The target is Cas2 from Planctomycetota, a CRISPR-associated endoribonuclease. The site is a face of its β-sheet, bordered by loops and helices.

Target sequence: MRSLILIAYDISDDKRRTKIFQQLKGFGEAIQYSLFQCKLTGTERAKLRAELWEQIDHSKDRIVMIDIGPEQGRAALALDAFGQPMVDSSAHQGMLIV

Starting binder, a 78-residue helical miniprotein: NEERKKELVEQIKEENRKEIERIKENLPDNKEEREKQFEKALESHVKLTEKIFKRLGLDKEFKEVLEDYKKELEEVVQ

Modelled complex:
Amino acid sequence: MRSLILIAYDISDDKRRTKIFQQLKGFGEAIQYSLFQCKLTGTERAKLRAELWEQIDHSKDRIVMIDIGPEQGRAALALDAFGQPMVDSSAHQGMLIV
Amino acid sequence: NEERKKELVEQIKEENRKEIERIKENLPDNKEEREKQFEKALESHVKLTEKIFKRLGLDKEFKEVLEDYKKELEEVVQ
């Protein structure tokens, strides 16, 4: 079963931040600057967490992952419309603040 | 629903406890560096959790969680 996972990050180094962003695009969608929403199984979440943990500078960076629940049951919460999803990368790369 | 909000808040509090443990394990000996680490950790917490709380509709809970984190962090970095 897949859950909706919110991933927020505060990465100080520009190159490291860009690499994390690109990796997260493989798992989900950017909702806002430095905030992703991903649909992950428990196994995928654990793997992603481990991969991100290896990439960050633990003295300077922080990543937080929150399980907001099963994707069907969480659709109403995701529609709580606090912001628009980021536009697609092909047309609006300059609007992503990395 | 209130049960679900409590579950989400508890996840954030658990993430905060893990971060505090990590900070505790890596505290510098110098008091000025501890003060800088405290300020940076608090700033990072606000940046990270404000986005999450706002997205989840937990604005009221944000203030309480922030104060709890601040108190626990102060106890560690003194």

Across the sheet run the target's hydrophobic L6, A8, V64, I66 and I68, with charged D10 and R62 toward one end. The binder's first two helices lie over this surface. Every structure and every effect on binding described here comes from computation, not experiment. Each step mutates the working design, the best binder so far.

## Step 1: Three helices

What happens when Q11→F, L56→N and Y69→L arrive together? They are predicted to diminish binding sharply, leaving no reliable pose. Q11 had hydrogen-bonded to the target's D67 backbone, L56 had rested on target L6 and I68, and Y69 had only grazed target R62. Phenylalanine cannot make that hydrogen bond and asparagine suits a greasy patch poorly, but their effects cannot be separated.

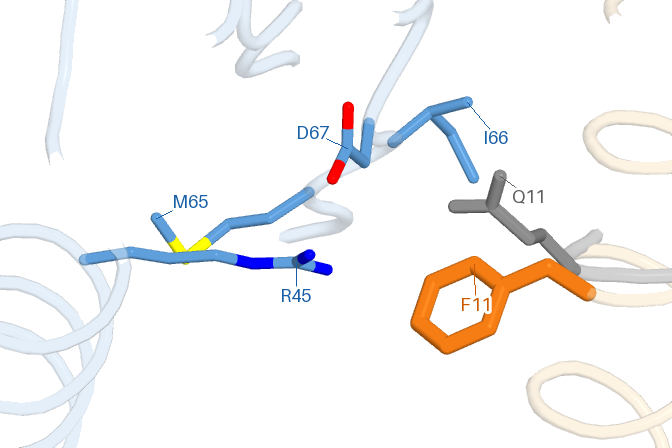
Q11→F overlaid on the earlier pose near target I66 and D67, with the old side chain gray, the new one orange and target residues blue. Throughout, dashed lines are the polar contacts of just the one model drawn; the text counts only contacts that most of the models share.

## Step 2: Position 22

Does R22→H, in helix 1, matter? Predicted binding is essentially unchanged. Arginine lies against the target's W53 and H58, whereas the shorter histidine just brushes H58. These peripheral contacts seem dispensable, and R22 stays.

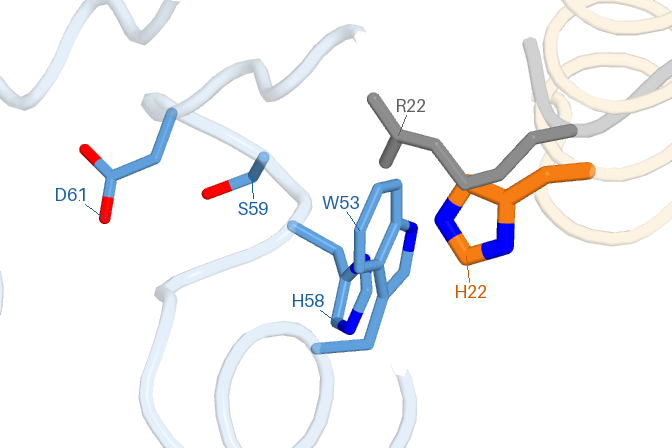
R22→H beside target W53 and H58.

## Step 3: Position 55

What does R55→Y do in helix 2? It is predicted to boost binding. Arginine lies on the target's L6, I31 and F82; tyrosine keeps the first two and trades F82 for L35. An aromatic ring probably suits this hydrophobic cluster better than a charged group does. Elsewhere, helix 1 loses some contacts while binder E19 gains a salt bridge to target R62. Y55 joins the working design.

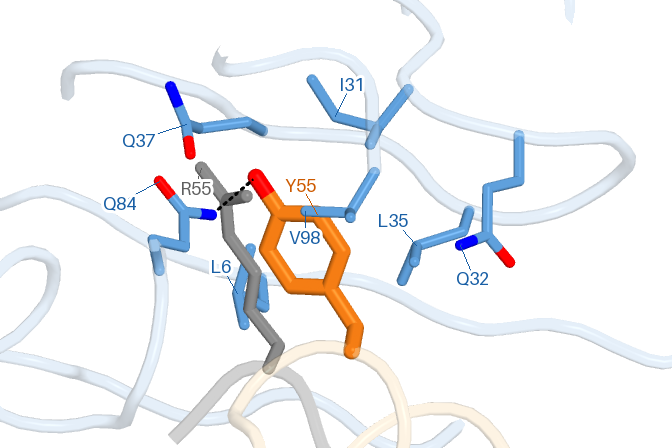
R55→Y among target L6, I31 and L35.

## Step 4: Positions 11, 48 and 52

How does the binder fare with Q11→T, L48→F and I52→P? The predicted complex is severely destabilized, with no dependable pose. L48 and I52 had covered the sheet around the target's A8 and V64, and Q11 had bonded to its D67 backbone. Proline disrupts helices, phenylalanine may crowd the sheet and threonine may fall short, so any could contribute.

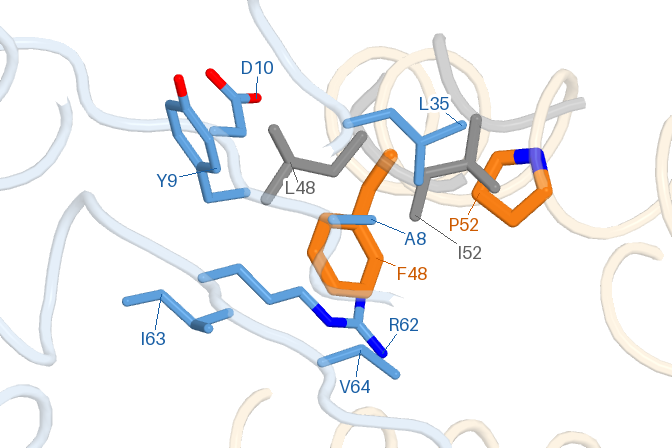
L48→F and I52→P near target A8, R62 and V64.

## Step 5: Positions 22, 37 and 55

And R22→Q, Q37→T and Y55→N? This set is predicted to diminish binding. N55 retains the target's L35 but lets go of L6 and I31. Q22 settles on target H58, and binder position 37 has no lasting contact either way. Lost hydrophobic cover is a plausible cause, though not an isolated one. Y55 remains.

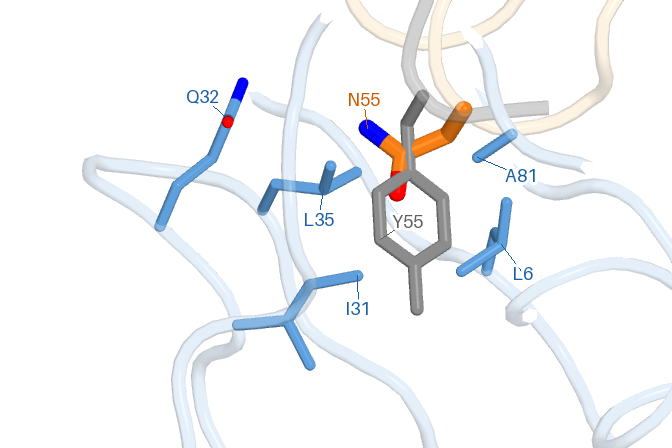
Y55→N near target L6, I31 and L35, with the old binder overlaid on the new pose.

## Step 6: The N-terminus

Is anything altered by N1→S? The complex is predicted to be about as stable as before. Asparagine skims the target's A81, and serine skims A81 and F82, probably too lightly to count. The mutation is not kept.

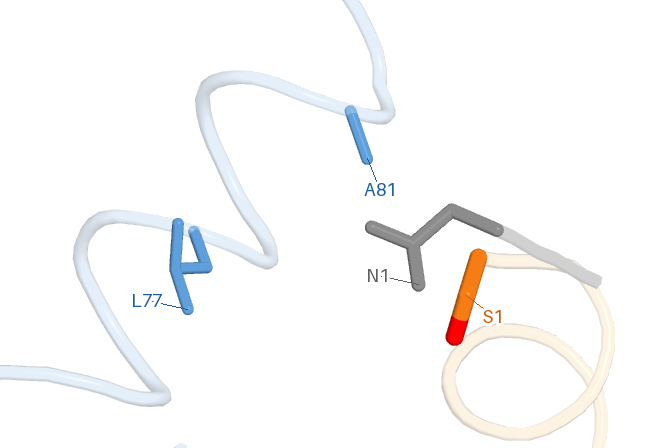
N1→S near target L77 and A81.

## Step 7: Position 40

What about K40→R, in helix 2? No real change in binding is predicted. Both side chains are positive and neither holds a target contact in this pose. Lysine stays.

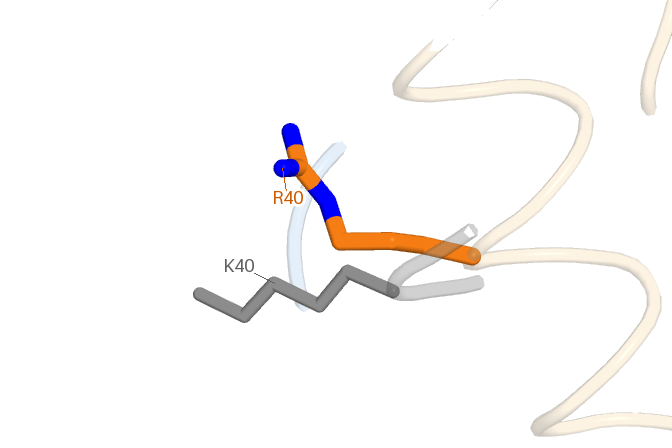
K40→R, with no target residue close enough to draw.

## Step 8: Position 45

What follows from H45→A, also in helix 2? This mutation is predicted to stabilize the complex. Histidine only grazes the target's R62 and V64, and alanine grazes R62 alone, but the pose shifts. Binder Q11 regains target I66, and binder E15 regains V64 and a backbone hydrogen bond with R62, while the E19 salt bridge is among the contacts lost. A small, helix-favoring residue may let the helices seat better. A45 is carried forward.

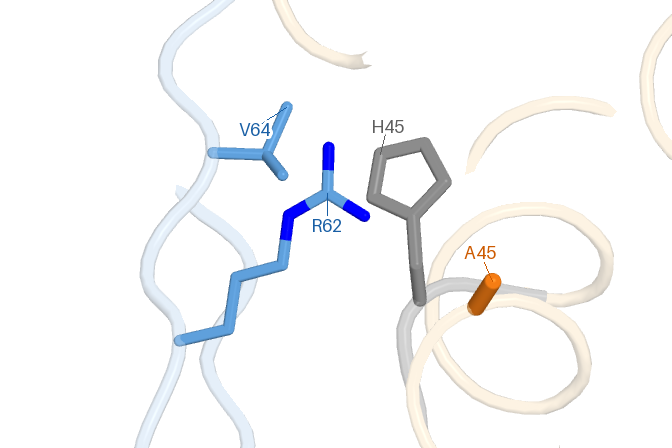
H45→A beside target R62 and V64.

## Step 9: Along helix 1

How do R4→K, K6→R and Q11→L play out? Together they are predicted to diminish binding. K4 preserves the hydrogen bond to the target's I68 backbone, and binder position 6 stays out of contact. L11 still touches target I66 but cannot bond to the D67 backbone. That is the clearest loss, although the group shares the result and is dropped.

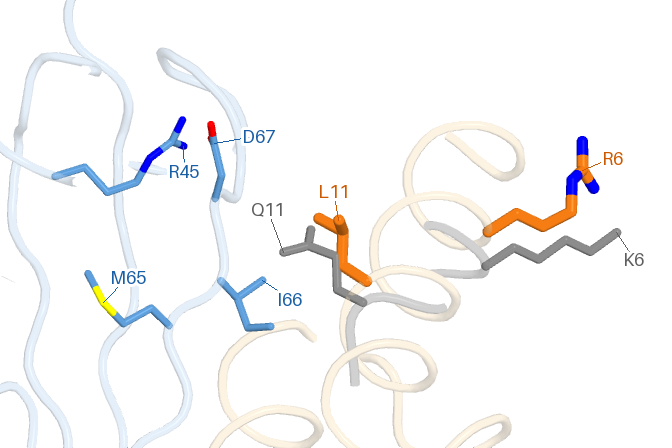
Q11→L and K6→R, with target R45, I66 and D67.

## Step 10: Position 19

What comes of E19→L, in helix 1? A steep fall in binding is predicted. Glutamate lies against the target's R62, whereas leucine leaves it and hardly reaches V64. The pose moves, pulling binder Q11 off target I66 and binder E15 off R62 and V64. An acidic side chain beside the arginine may help hold helix 1 in place.

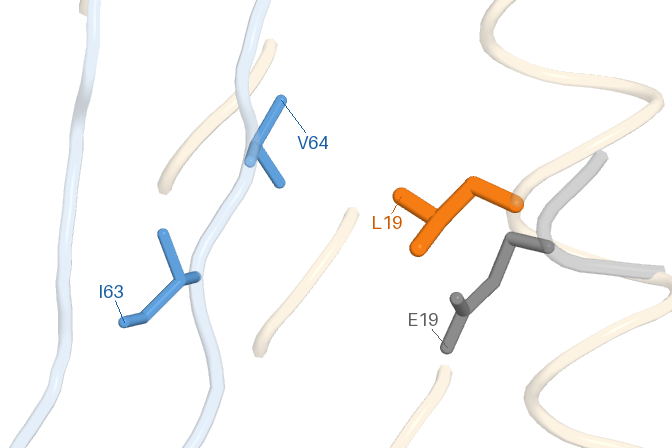
E19→L near target I63 and V64, with the old binder overlaid on the new pose.

## Step 11: Position 26

Does a positive charge from N26→K make a difference? Predicted binding holds level. Neither residue at this helix 1 position engages the target steadily, so the charge seems to have no partner. N26 stays.

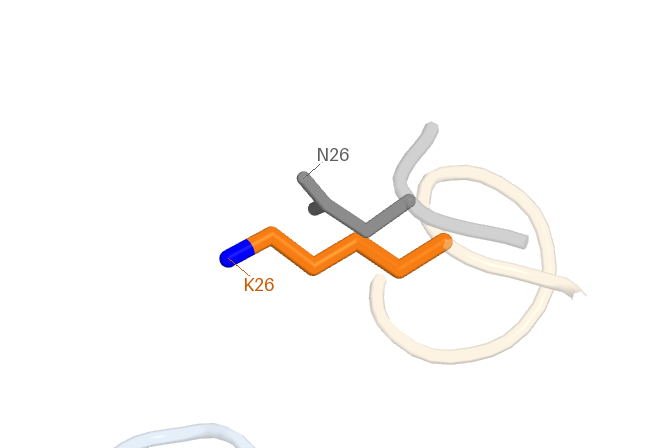
N26→K, with no target residue within drawing range.

## Step 12: Position 40 again

How does K40→R behave in the current working design? Its predicted effect on stability is negligible. Lysine now leans on the target's K60 and hydrogen-bonds to its backbone, while arginine only brushes it. That bond apparently adds little, and K40 is retained.

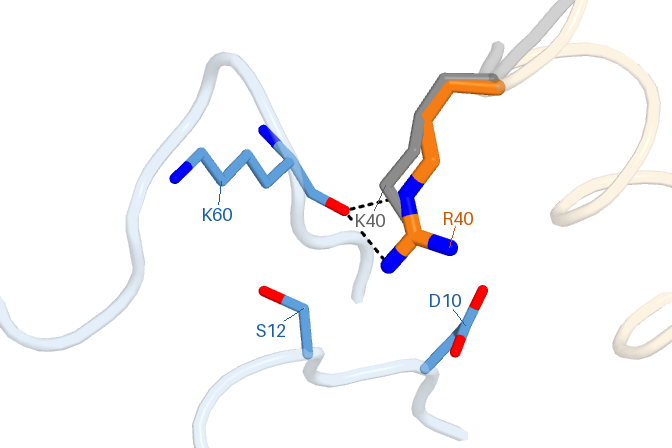
K40→R near target D10, S12 and K60.

## Step 13: Positions 11, 15 and 51

What if Q11→N, E15→Q and K51→W are combined? They are predicted to destabilize the complex greatly, and no trustworthy pose emerges. Q11 and K51 had hydrogen-bonded to the backbones of target D67 and Y33, and E15 had formed a salt bridge with target R49. Shortening the first, replacing the second with a bulky ring and neutralizing the third could each cost a polar contact.

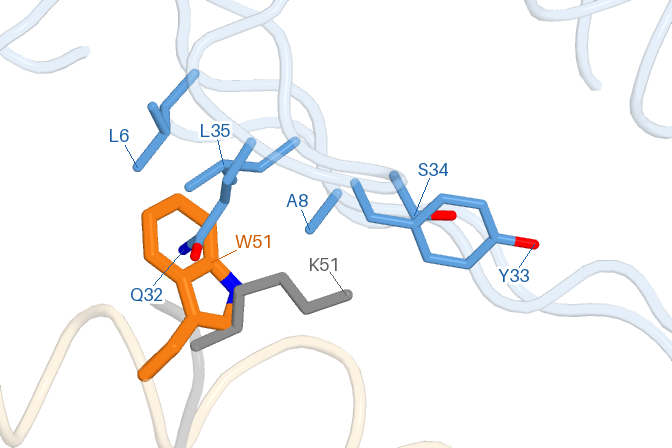
K51→W overlaid on the earlier pose near target Y33, S34 and L35.

## Step 14: Position 19 again

Where does E19→Y lead? It is predicted to diminish binding, though less than leucine did. Tyrosine stays against the target's R62, and binder R22 picks up target W53, but binder E15 loses its backbone hydrogen bond with R62. Both replacements remove a negative charge and cost that bond, suggesting that contact with the arginine is not enough. E19 stays.

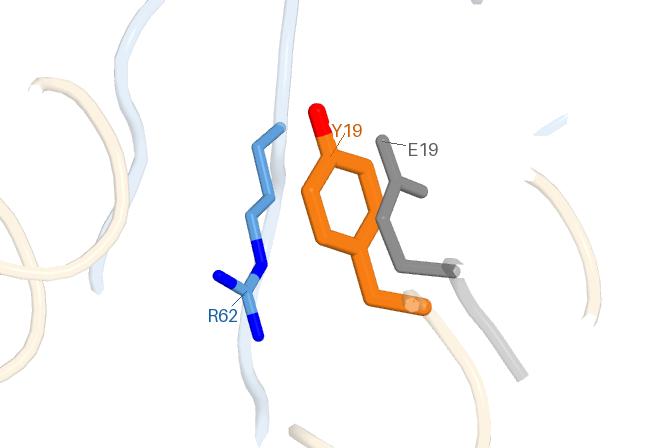
E19→Y beside target R62.

## Step 15: Positions 1, 37 and 66

What is the effect of N1→S, Q37→M and L66→I, in the terminal loop, helix 2 and helix 3? The trio is predicted to boost binding. None of these binder positions touches the target steadily, before or after. Binder R4 newly rests against target R74, despite their like charges, so the contacts do not explain the gain. N1→S alone was neutral in an earlier design, and no single mutation can be credited. All three enter the working design.

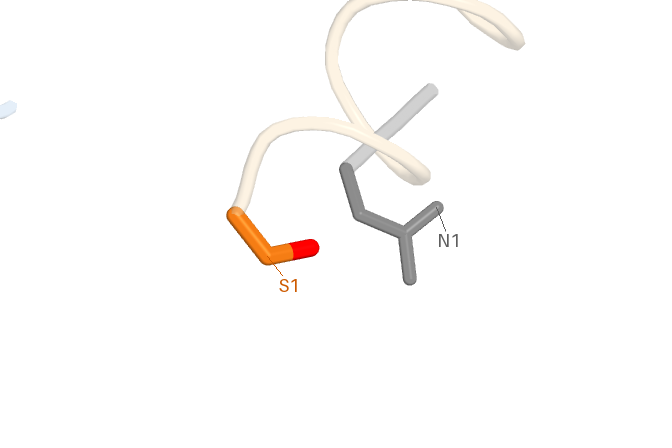
N1→S, with no target residue near enough to show.

## Step 16: Position 56

Can helix 2 take L56→K? Binding is predicted to diminish drastically, with no credible pose. Leucine had sat on the target's L6 and I68, where a charged amine would probably be costly to bury. The result agrees with step 1, whose mutations included polar asparagine here. L56 stays.

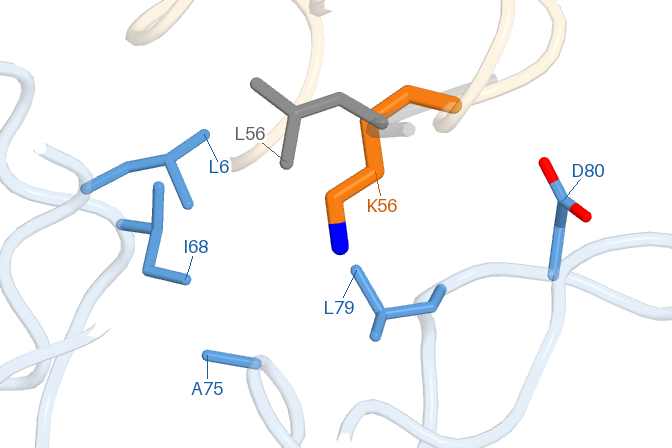
L56→K overlaid on the earlier pose near target L6, I68 and L79.

## Step 17: Position 48

How about L48→Y, in the same helix? It is predicted to destabilize the complex profoundly, and the pose becomes uncertain. Leucine had nestled among the target's A8, Y9, D10 and R62. This spot may lack room for a ring, which would also fit the phenylalanine in step 4. L48 is kept.

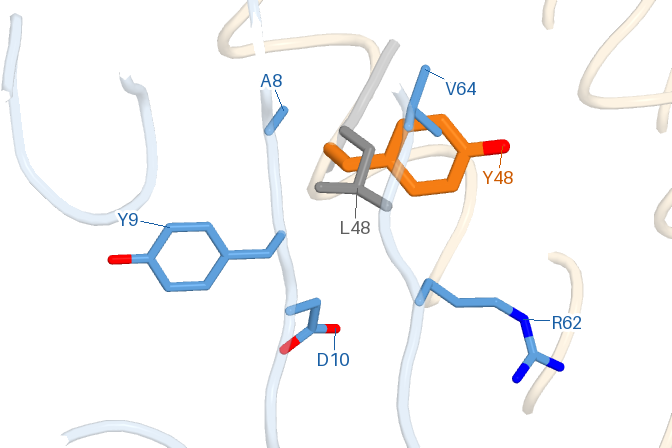
L48→Y among target A8, Y9, D10 and R62.

## Step 18: Position 8

What does L8→K bring to helix 1? A large loss of binding is predicted, without a convincing pose. Leucine had met the target's I68, which binder L56 also touches. Lysine likely puts charge into the same hydrophobic seam, so L8 remains.

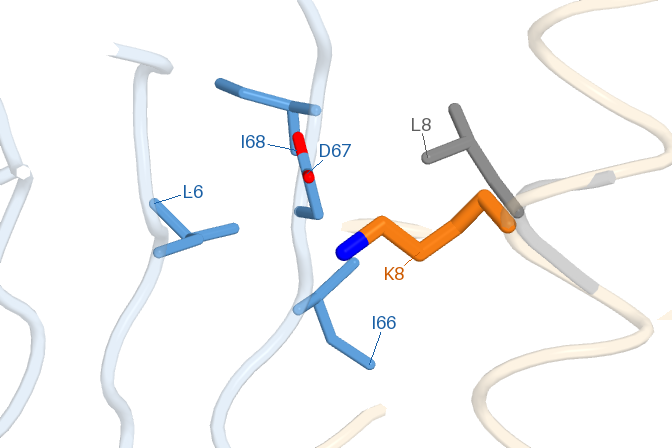
L8→K overlaid on the earlier pose near target L6, I66 and I68.

## Step 19: Position 26 again

Does N26→K act differently now? Once more, predicted binding scarcely moves. Lysine glances off the target's H58, where asparagine had no steady contact, and binder R4 parts from target R74. Neither change seems to matter much, and N26 stays.

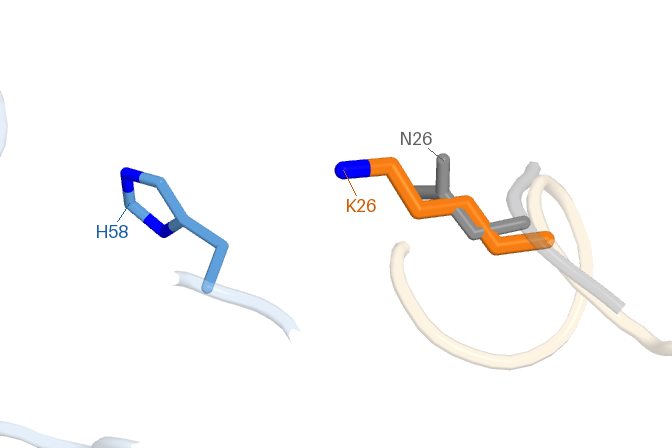
N26→K near target H58.

## What the target wants

The best design is the one from step 15, carrying N1→S, Q37→M, H45→A, R55→Y and L66→I. Its modelled interface is confident, and it is predicted to bind far better than the starting binder.

Final sequence: SEERKKELVEQIKEENRKEIERIKENLPDNKEEREKMFEKALESAVKLTEKIFKYLGLDKEFKEVIEDYKKELEEVVQ

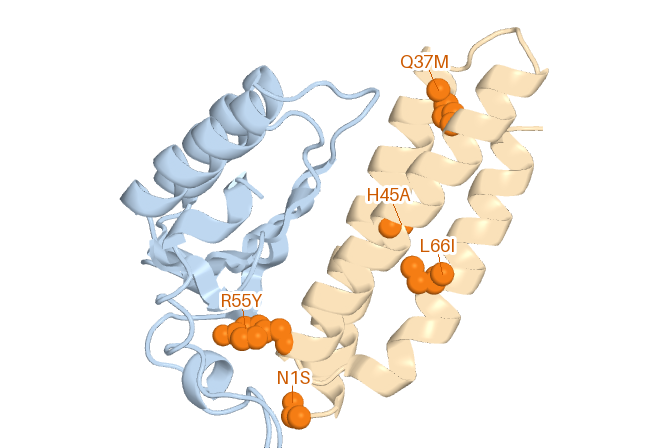
The final complex, with the target pale blue, the binder pale orange and side chains that differ from the start as orange spheres.

The predictions favor a hydrophobic center: binder L8 and L56 against target I68, I12 against target I66, and L48 and I52 over target A8. At binder position 55 they favor tyrosine, which covers target L6, I31, L35 and L79 and hydrogen-bonds to target Q37 in the final model. At position 45 they prefer small alanine to histidine.

Around this center, they favor glutamate at binder position 19, beside target R62. Binder Q11 and K51 bond to the target backbone, and S44 and K47 pair with target D10, though none was tested alone. Binder positions 1, 22, 26 and 40 tolerate the substitutions tried singly. The changes to avoid, on these predictions, are positive charge at 8 or 56, an aromatic ring at 48, and a neutral, hydrophobic replacement for E19.